A tyrosine lay amid a strip of nonpolar side chains on the target, a four-helix bundle protein from Akkermansia, where it met a tryptophan and a leucine of a 66-residue minibinder. All structures and binding effects described here were computed, not measured.

Target sequence: MSRDARTTDQMVQAARSGKQNIAEGSMASVTSRETEIKLTNVARASLEELLLDYEDYLRTRNLRLWEKDSPESLFMRKASRRYEHSEWFLNLALSRNDEVFANMAVCLIHQAGFLLKKQLDVL

Starting binder: KKERKKERKKERSSEKKWSLLKVIFILIFILIKALLNDDPFSIPYILGLIRKSPKLVVDQVKDEVQ

Here is the predicted structure of the unmutated complex.
């Protein structure tokens, strides 16, 4: 019970923090590099909290978390590299059952986290 | 009777949470595409969508993906 309410608050907090930091960075602070680094780290922290939420969904329902080397994980890695698959990929994810959907989200969160870390390396 | 109301509220909150997670999935996917395409202007826009209502975010994300 309290976990569900806390999880919802964490997701709202992550969304609010990301948008607020972006708006303040464009208006209050003109130093784009420091603001961009701060916003990127907030986004990374938000993704880590979301990762836990998706993993908890799988765990509390006795659903399997795909292994890193599974065929499904490899498919996700290949599909996310090509933008021409975007509509097909979203339609596929939205048509899957909740177990598959949560696992796809876990895979995407890992990719987003790596890409955001790469962005920090060049800032 | 209060106990039953709390149980219904808990069920609705859990359904709302899962619905929100489905909307956030779309935002994460679009964030990945923006990062892969080196489109730094799309990243603040995508993060800004996170605070909007789930229905509005889903509609806007579908339009941009197509």
């Amino acid at each position: 019970m309290s976990r569900d309410a806390r999880t919802t608050d964490q997701m709202v907090q992550a969304a609010r923090s990301g948008k607020q930091n972006i708006a303040e960075g464009s208006m209050a602070s003109v130093t784009s590099r420091e603001t961009e680094i701060k916003l990127t780290n907030v986004a990374r922290a938000s993704l880590e909290e979301l990762l836990l939420d998706y993993e908890d969904y799988l765990r509390t329902r006795n659903l399997r978390l795909w292994e890193k080397d599974s065929p499904e994980s490899l498919f996700m890695r290949k599909a996310s590299r090509r933008y021409e698959h975007s509509e097909w990929f979203l339609n596929l994810a939205l048509s899957r059952n909740d177990e598959v959907f949560a696992n796809m989200a876990v895979c995407l969160i890992h990719q987003a986290g790596f890409l955001l870390k790469k962005q920090l390396d060049v800032l | 009777k209060k106990e039953r109301k709390k149980e219904r509220k808990k069920e609705r909150s859990s359904e709302k949470k899962w619905s929100l997670l489905k909307v956030i999935f779309i935002l994460i996917f679009i964030l990945i595409k923006a990062l892969l395409n080196d489109d730094p202007f799309s990243i603040p826009y995508i993060l800004g969508l996170i605070r909007k209502s789930p229905k509005l975010v889903v509609d806007q994300v579908k339009d941009e993906v197509q």

The binder's first helix ran along this strip, from target Tyr54 and Phe101 to Leu115, while its second helix lay near target Ile22.

## Trial 1

L35M and L47M replaced first-helix Leu35, which touched target Leu115 and Leu116, and second-helix Leu47, which touched target Ile22. Predicted binding was roughly preserved, and the starting design remained the current lead. In a shifted pose, Met35 added target Ala112 and Met47 moved to target Ala43, suggesting that methionine supplied comparable nonpolar packing.

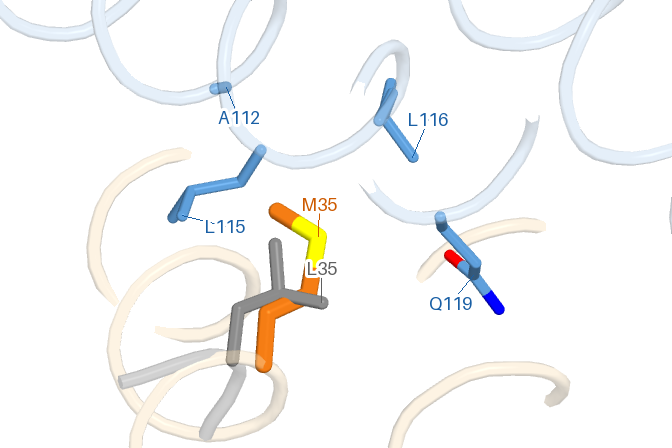
L35M, with the old side chain gray, the new one orange, and target Ala112, Leu115, Leu116 and Gln119 blue. In every panel, a dashed line is a polar contact in that particular model; only those that persist from model to model count as bonds in the text.

## Trial 2

K22W replaced a first-helix lysine that paired with target Asp98 and touched Phe101, while L35I altered the leucine beside target Leu115 and Leu116. The predicted hold was looser. No reliable pose emerged, leaving the cause unclear.

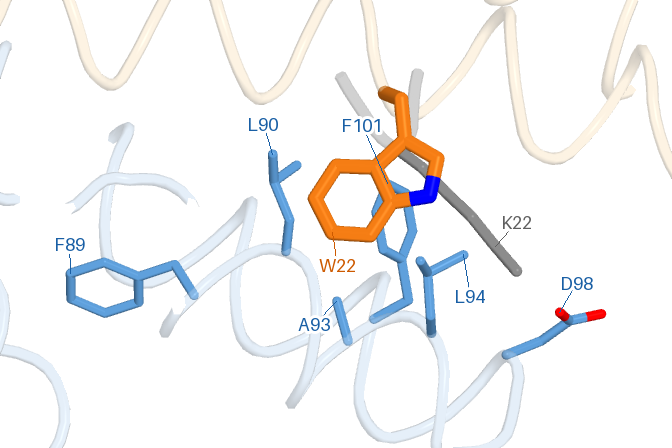
K22W near target Phe89, Asp98 and Phe101.

## Trial 3

F29L replaced a first-helix ring lying against target Ser86, Phe89, Leu90 and Leu108, and P44A a second-helix proline against target Ile22. Together they rendered the binder stickier in the model and were carried forward. Leu29 kept the three nonpolar partners, and Ala44 met target Leu39. A smaller side chain or a more regular helix may have allowed the accompanying shift in pose.

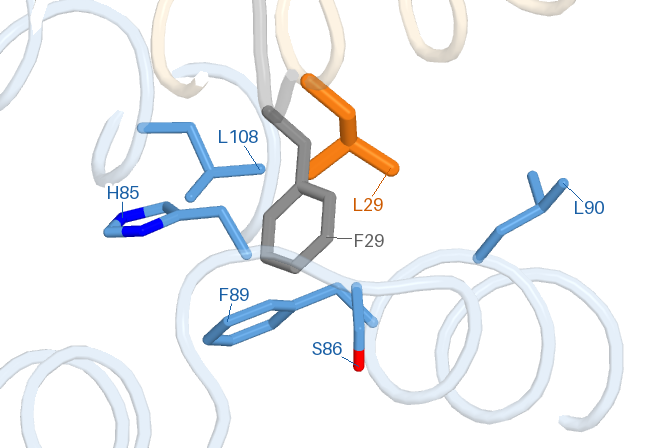
F29L among target His85, Ser86, Phe89, Leu90 and Leu108.

## Trial 4

L21I changed a first-helix leucine that touched target Asp53 and Tyr54, and I43V a second-helix isoleucine that grazed target Gln119. The variant was predicted to bind far worse. It could not be placed reliably; branching near the backbone may have fitted poorly at position 21, though neither mutation was tested alone.

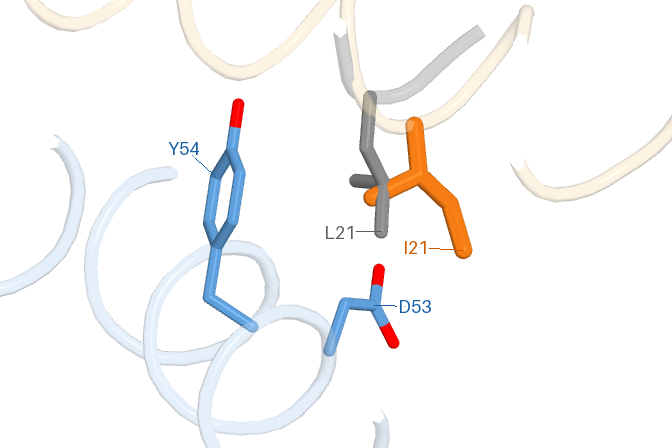
L21I, laid onto the earlier pose, beside target Asp53 and Tyr54.

## Trial 5

L29V and I32F altered first-helix neighbors: Leu29 touched target Phe89, Leu90 and Leu108, and Ile32 touched target His85, Leu108 and Ala112. Predicted binding was diminished. Val29 kept its partners, whereas Phe32 left His85 and reached target Ser80, Gln111 and Leu115. The ring may have pushed the helix into a less favorable position.

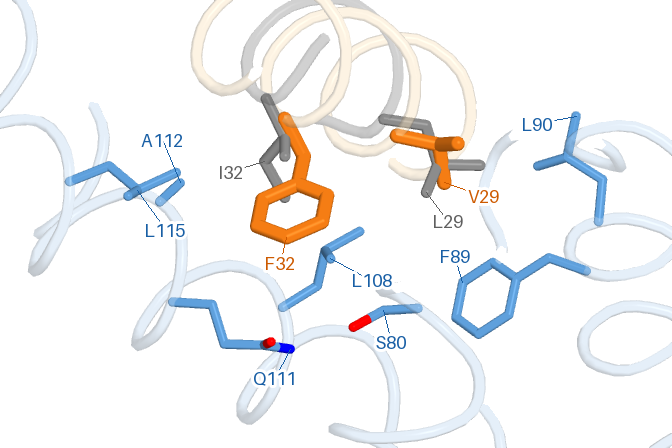
I32F and L29V with target Phe89, Leu108, Gln111 and Leu115.

## Trial 6

In the first helix, I28L replaced an isoleucine nestled among target Leu50, Tyr54, Leu108 and Ile109, and L36K a leucine on target Leu115. The computed hold loosened. Lys36 gained a salt bridge to target Glu84, but Leu28 lost target Leu50 and Tyr54, suggesting that isoleucine's shape spanned the groove better.

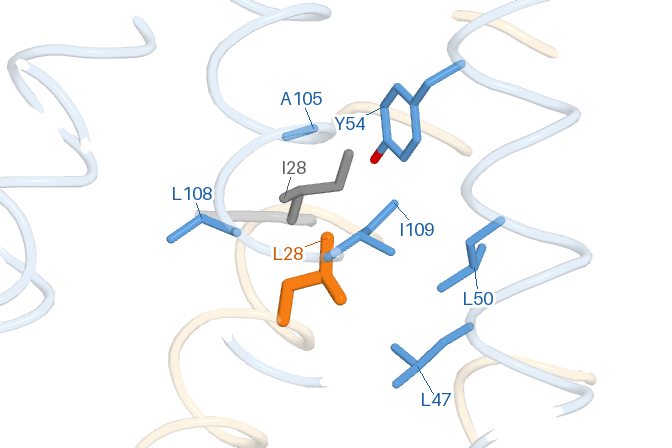
I28L among target Leu50, Tyr54, Leu108 and Ile109.

## Trial 7

K17M replaced a first-helix lysine paired with target Asp53, and F25L a ring surrounded by target Leu90, Ala93, Phe101, Met104, Ala105 and Leu108. The pair made the binder far less sticky in the prediction. No dependable pose resulted, but methionine cannot form a salt bridge, and leucine probably underfilled the pocket.

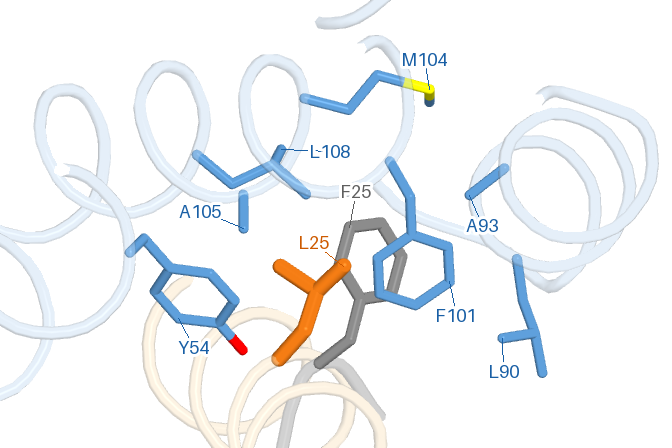
F25L, laid onto the earlier pose, among target Ala93, Phe101, Met104 and Leu108.

## Trial 8

L35S and A44E changed a leucine against target Ala112, Leu115 and Leu116, and an alanine against target Leu39. This variant was expected to bind far worse. Its placement was uncertain, but burying a hydroxyl or a charge against these nonpolar patches would probably be costly.

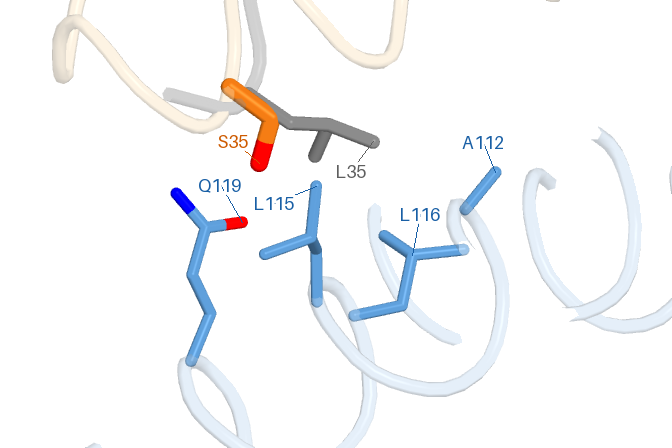
L35S, laid onto the earlier pose, near target Ala112, Leu115 and Leu116.

## Trial 9

L35F enlarged the same leucine, and R51Q replaced a second-helix arginine resting on target Val42. Modelled binding was diminished. Phe35 traded target Ala112 for Gln119, Gln51 kept its partner, and the second helix lost contact with target Leu39. Extra bulk at position 35 may have displaced the binder.

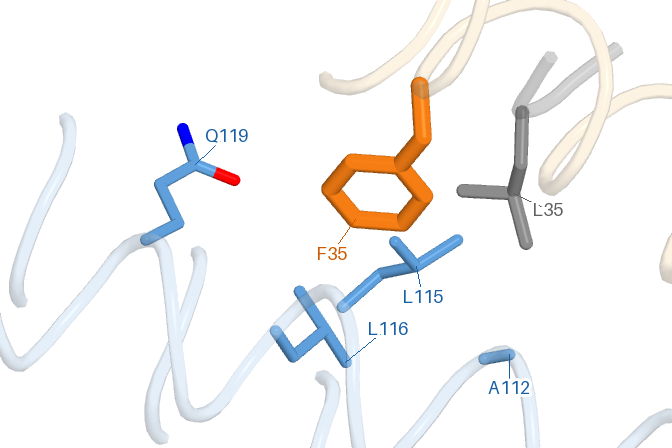
L35F beside target Ala112, Leu115, Leu116 and Gln119.

## Trial 10

K22L replaced the lysine lying on target Phe101, and P40D a second-helix proline that brushed target Glu36 and Leu39. The predicted hold was far looser. No trustworthy pose was available to explain this, although repulsion between binder Asp40 and target Glu36 was one possibility.

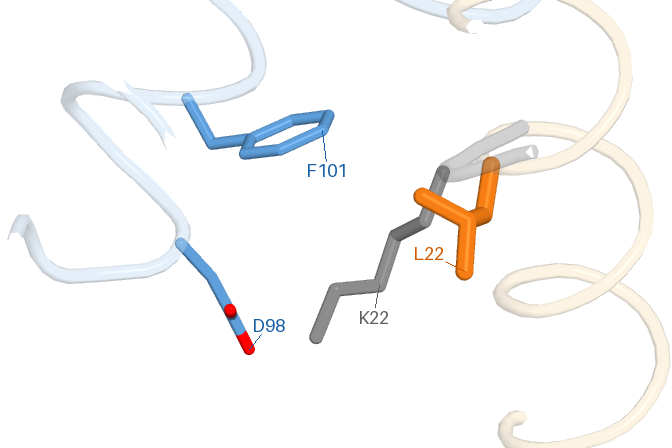
K22L, laid onto the earlier pose, beside target Asp98 and Phe101.

## Trial 11

S14I replaced a first-helix serine hydrogen-bonded to target Arg61, and P54R a second-helix proline with no consistent partner. The mutations rendered the binder stickier in the model and entered the current lead. Ile14 rested against target Tyr57, Thr60 and Arg61, while Arg54 formed salt bridges with target Glu49 and Asp53. Binder Glu11 also paired with target Arg61. Both added packing and complementary charge plausibly contributed.

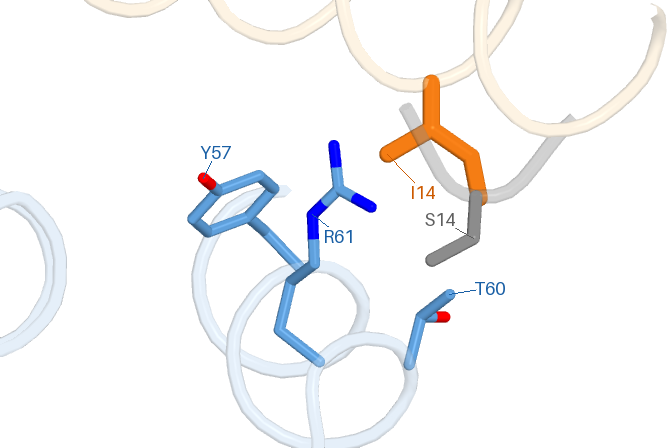
S14I with target Tyr57, Thr60 and Arg61.

## Trial 12

I26P changed a first-helix isoleucine on target Leu90, and L47T a leucine now on target Ala43. The variant was predicted to bind better and became the current lead. Pro26 kept its partner, Thr47 added target Val42, and binder Phe25 and Leu31 gained target Phe89 and Leu47, respectively, while some other contacts were lost. Proline usually strains a helix, and the contacts did not clearly explain the gain.

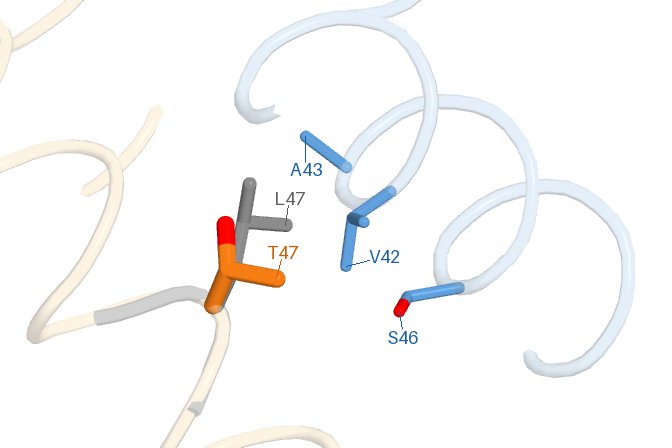
L47T, with the old binder laid onto the new pose, near target Val42, Ala43 and Ser46.

## Trial 13

I28L and L36K were repeated on the current lead, where Ile28 still spanned target Leu50, Tyr54, Leu108 and Ile109, and Leu36 touched target Leu115. Predicted binding was again diminished. Leu28 retained only target Ile109, and Lys36 kept its partner without forming a salt bridge. Poorer filling of the groove remained a likely cause.

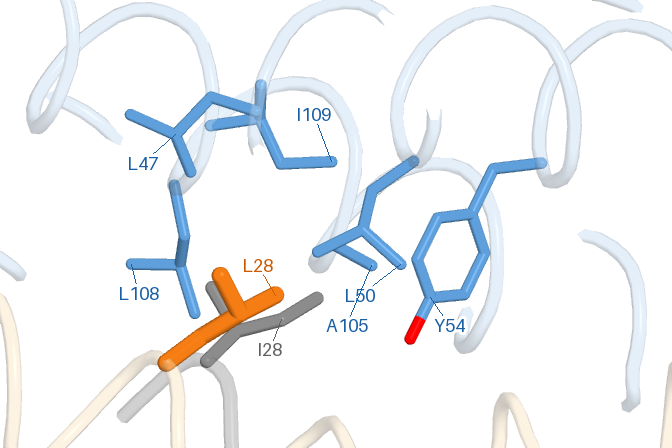
I28L with target Leu50, Tyr54, Leu108 and Ile109.

## Trial 14

L36K, at the contact with target Leu115, was combined with I43Q, at a glancing contact with target Gln119. The computed hold was looser. Lys36 hydrogen-bonded to the backbone of target Ser80, and Gln43 to target Gln119, but these bonds may not have repaid the cost of shedding water.

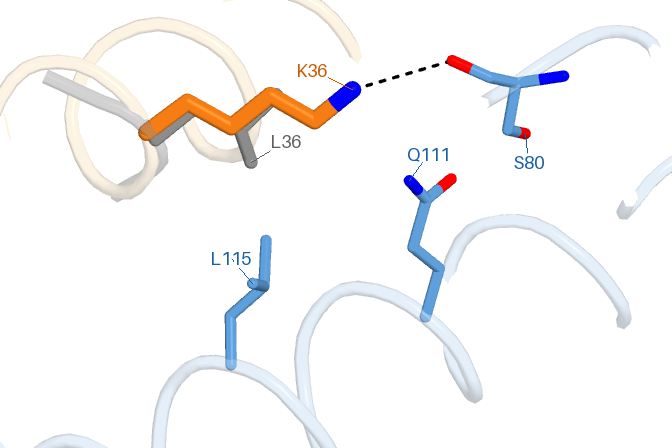
L36K, with the old binder laid onto the new pose, near target Ser80, Gln111 and Leu115.

## Trial 15

I14R replaced the isoleucine against target Tyr57, Thr60 and Arg61, and R54A the arginine paired with target Glu49 and Asp53. Together they left the binder less sticky in the prediction. Arg14 only skimmed the like-charged target Arg61, which lost its pairing with binder Glu11, and Ala54 touched only target Leu50. Lost packing and salt bridges probably both mattered.

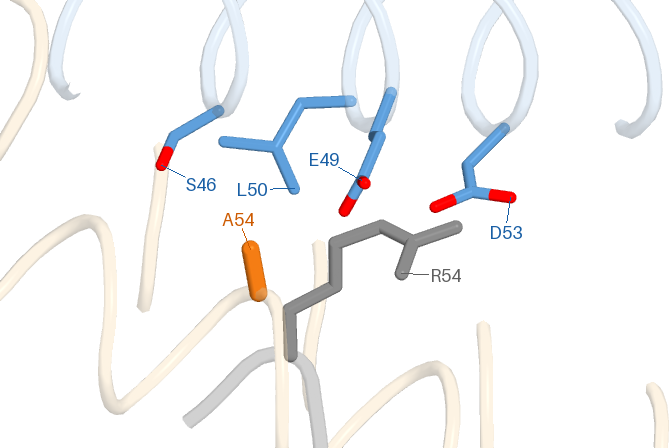
R54A near target Glu49, Leu50 and Asp53.

## Trial 16

K22R changed the lysine on target Phe101, and A34V a first-helix alanine without a regular target contact. The variant was predicted to bind worse. Arg22 kept target Phe101 and gained a salt bridge to Asp98, while Val34 found no lasting partner, so the contacts did not account for the decline.

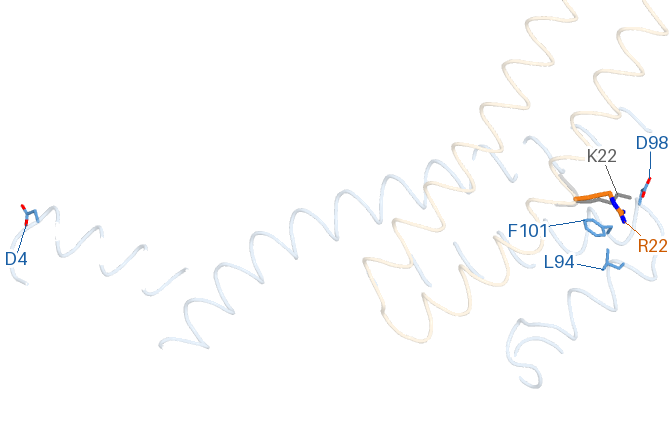
K22R beside target Leu94, Asp98 and Phe101.

## The final design

The best design came from trial 12 and carried S14I, I26P, F29L, P44A, L47T and P54R. It was predicted to bind far better than the starting design, with a confidently modelled interface.

Final binder: KKERKKERKKERSIEKKWSLLKVIFPLILILIKALLNDDPFSIAYITGLIRKSRKLVVDQVKDEVQ

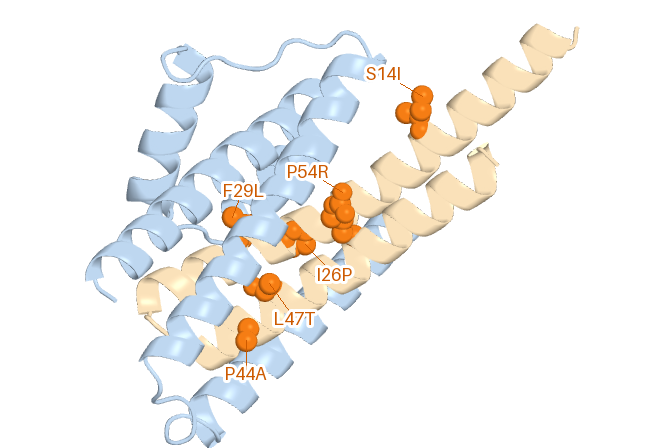
The final complex, with the target pale blue, the binder pale orange and side chains that differ from the start as orange spheres.

The predictions favored a nonpolar first-helix face of closely matched shape: aromatic Trp18 and Phe25 around target Phe101, and aliphatic Leu21, Ile28, Leu29, Ile32, Leu35 and Leu36 along the groove from target Tyr54 to Leu116. At the rim, they favored binder Ile14 and Glu11 beside target Arg61, and positively charged Lys17 and Arg54 at the acidic patch of target Glu49 and Asp53. On the second helix, compact Ala44 and Thr47 suited target Leu39, Val42 and Ala43.

Because mutations came in pairs, these individual preferences remained inferences. The predictions disfavored variants with polar residues at binder positions 35 or 36, aromatic rings at 32 or 35, acids at 40 or 44, a smaller residue at 25, leucine and isoleucine swaps at 21, 28 or 35, or any tested replacement of Lys22. An added salt bridge or hydrogen bond did not by itself ensure better predicted binding.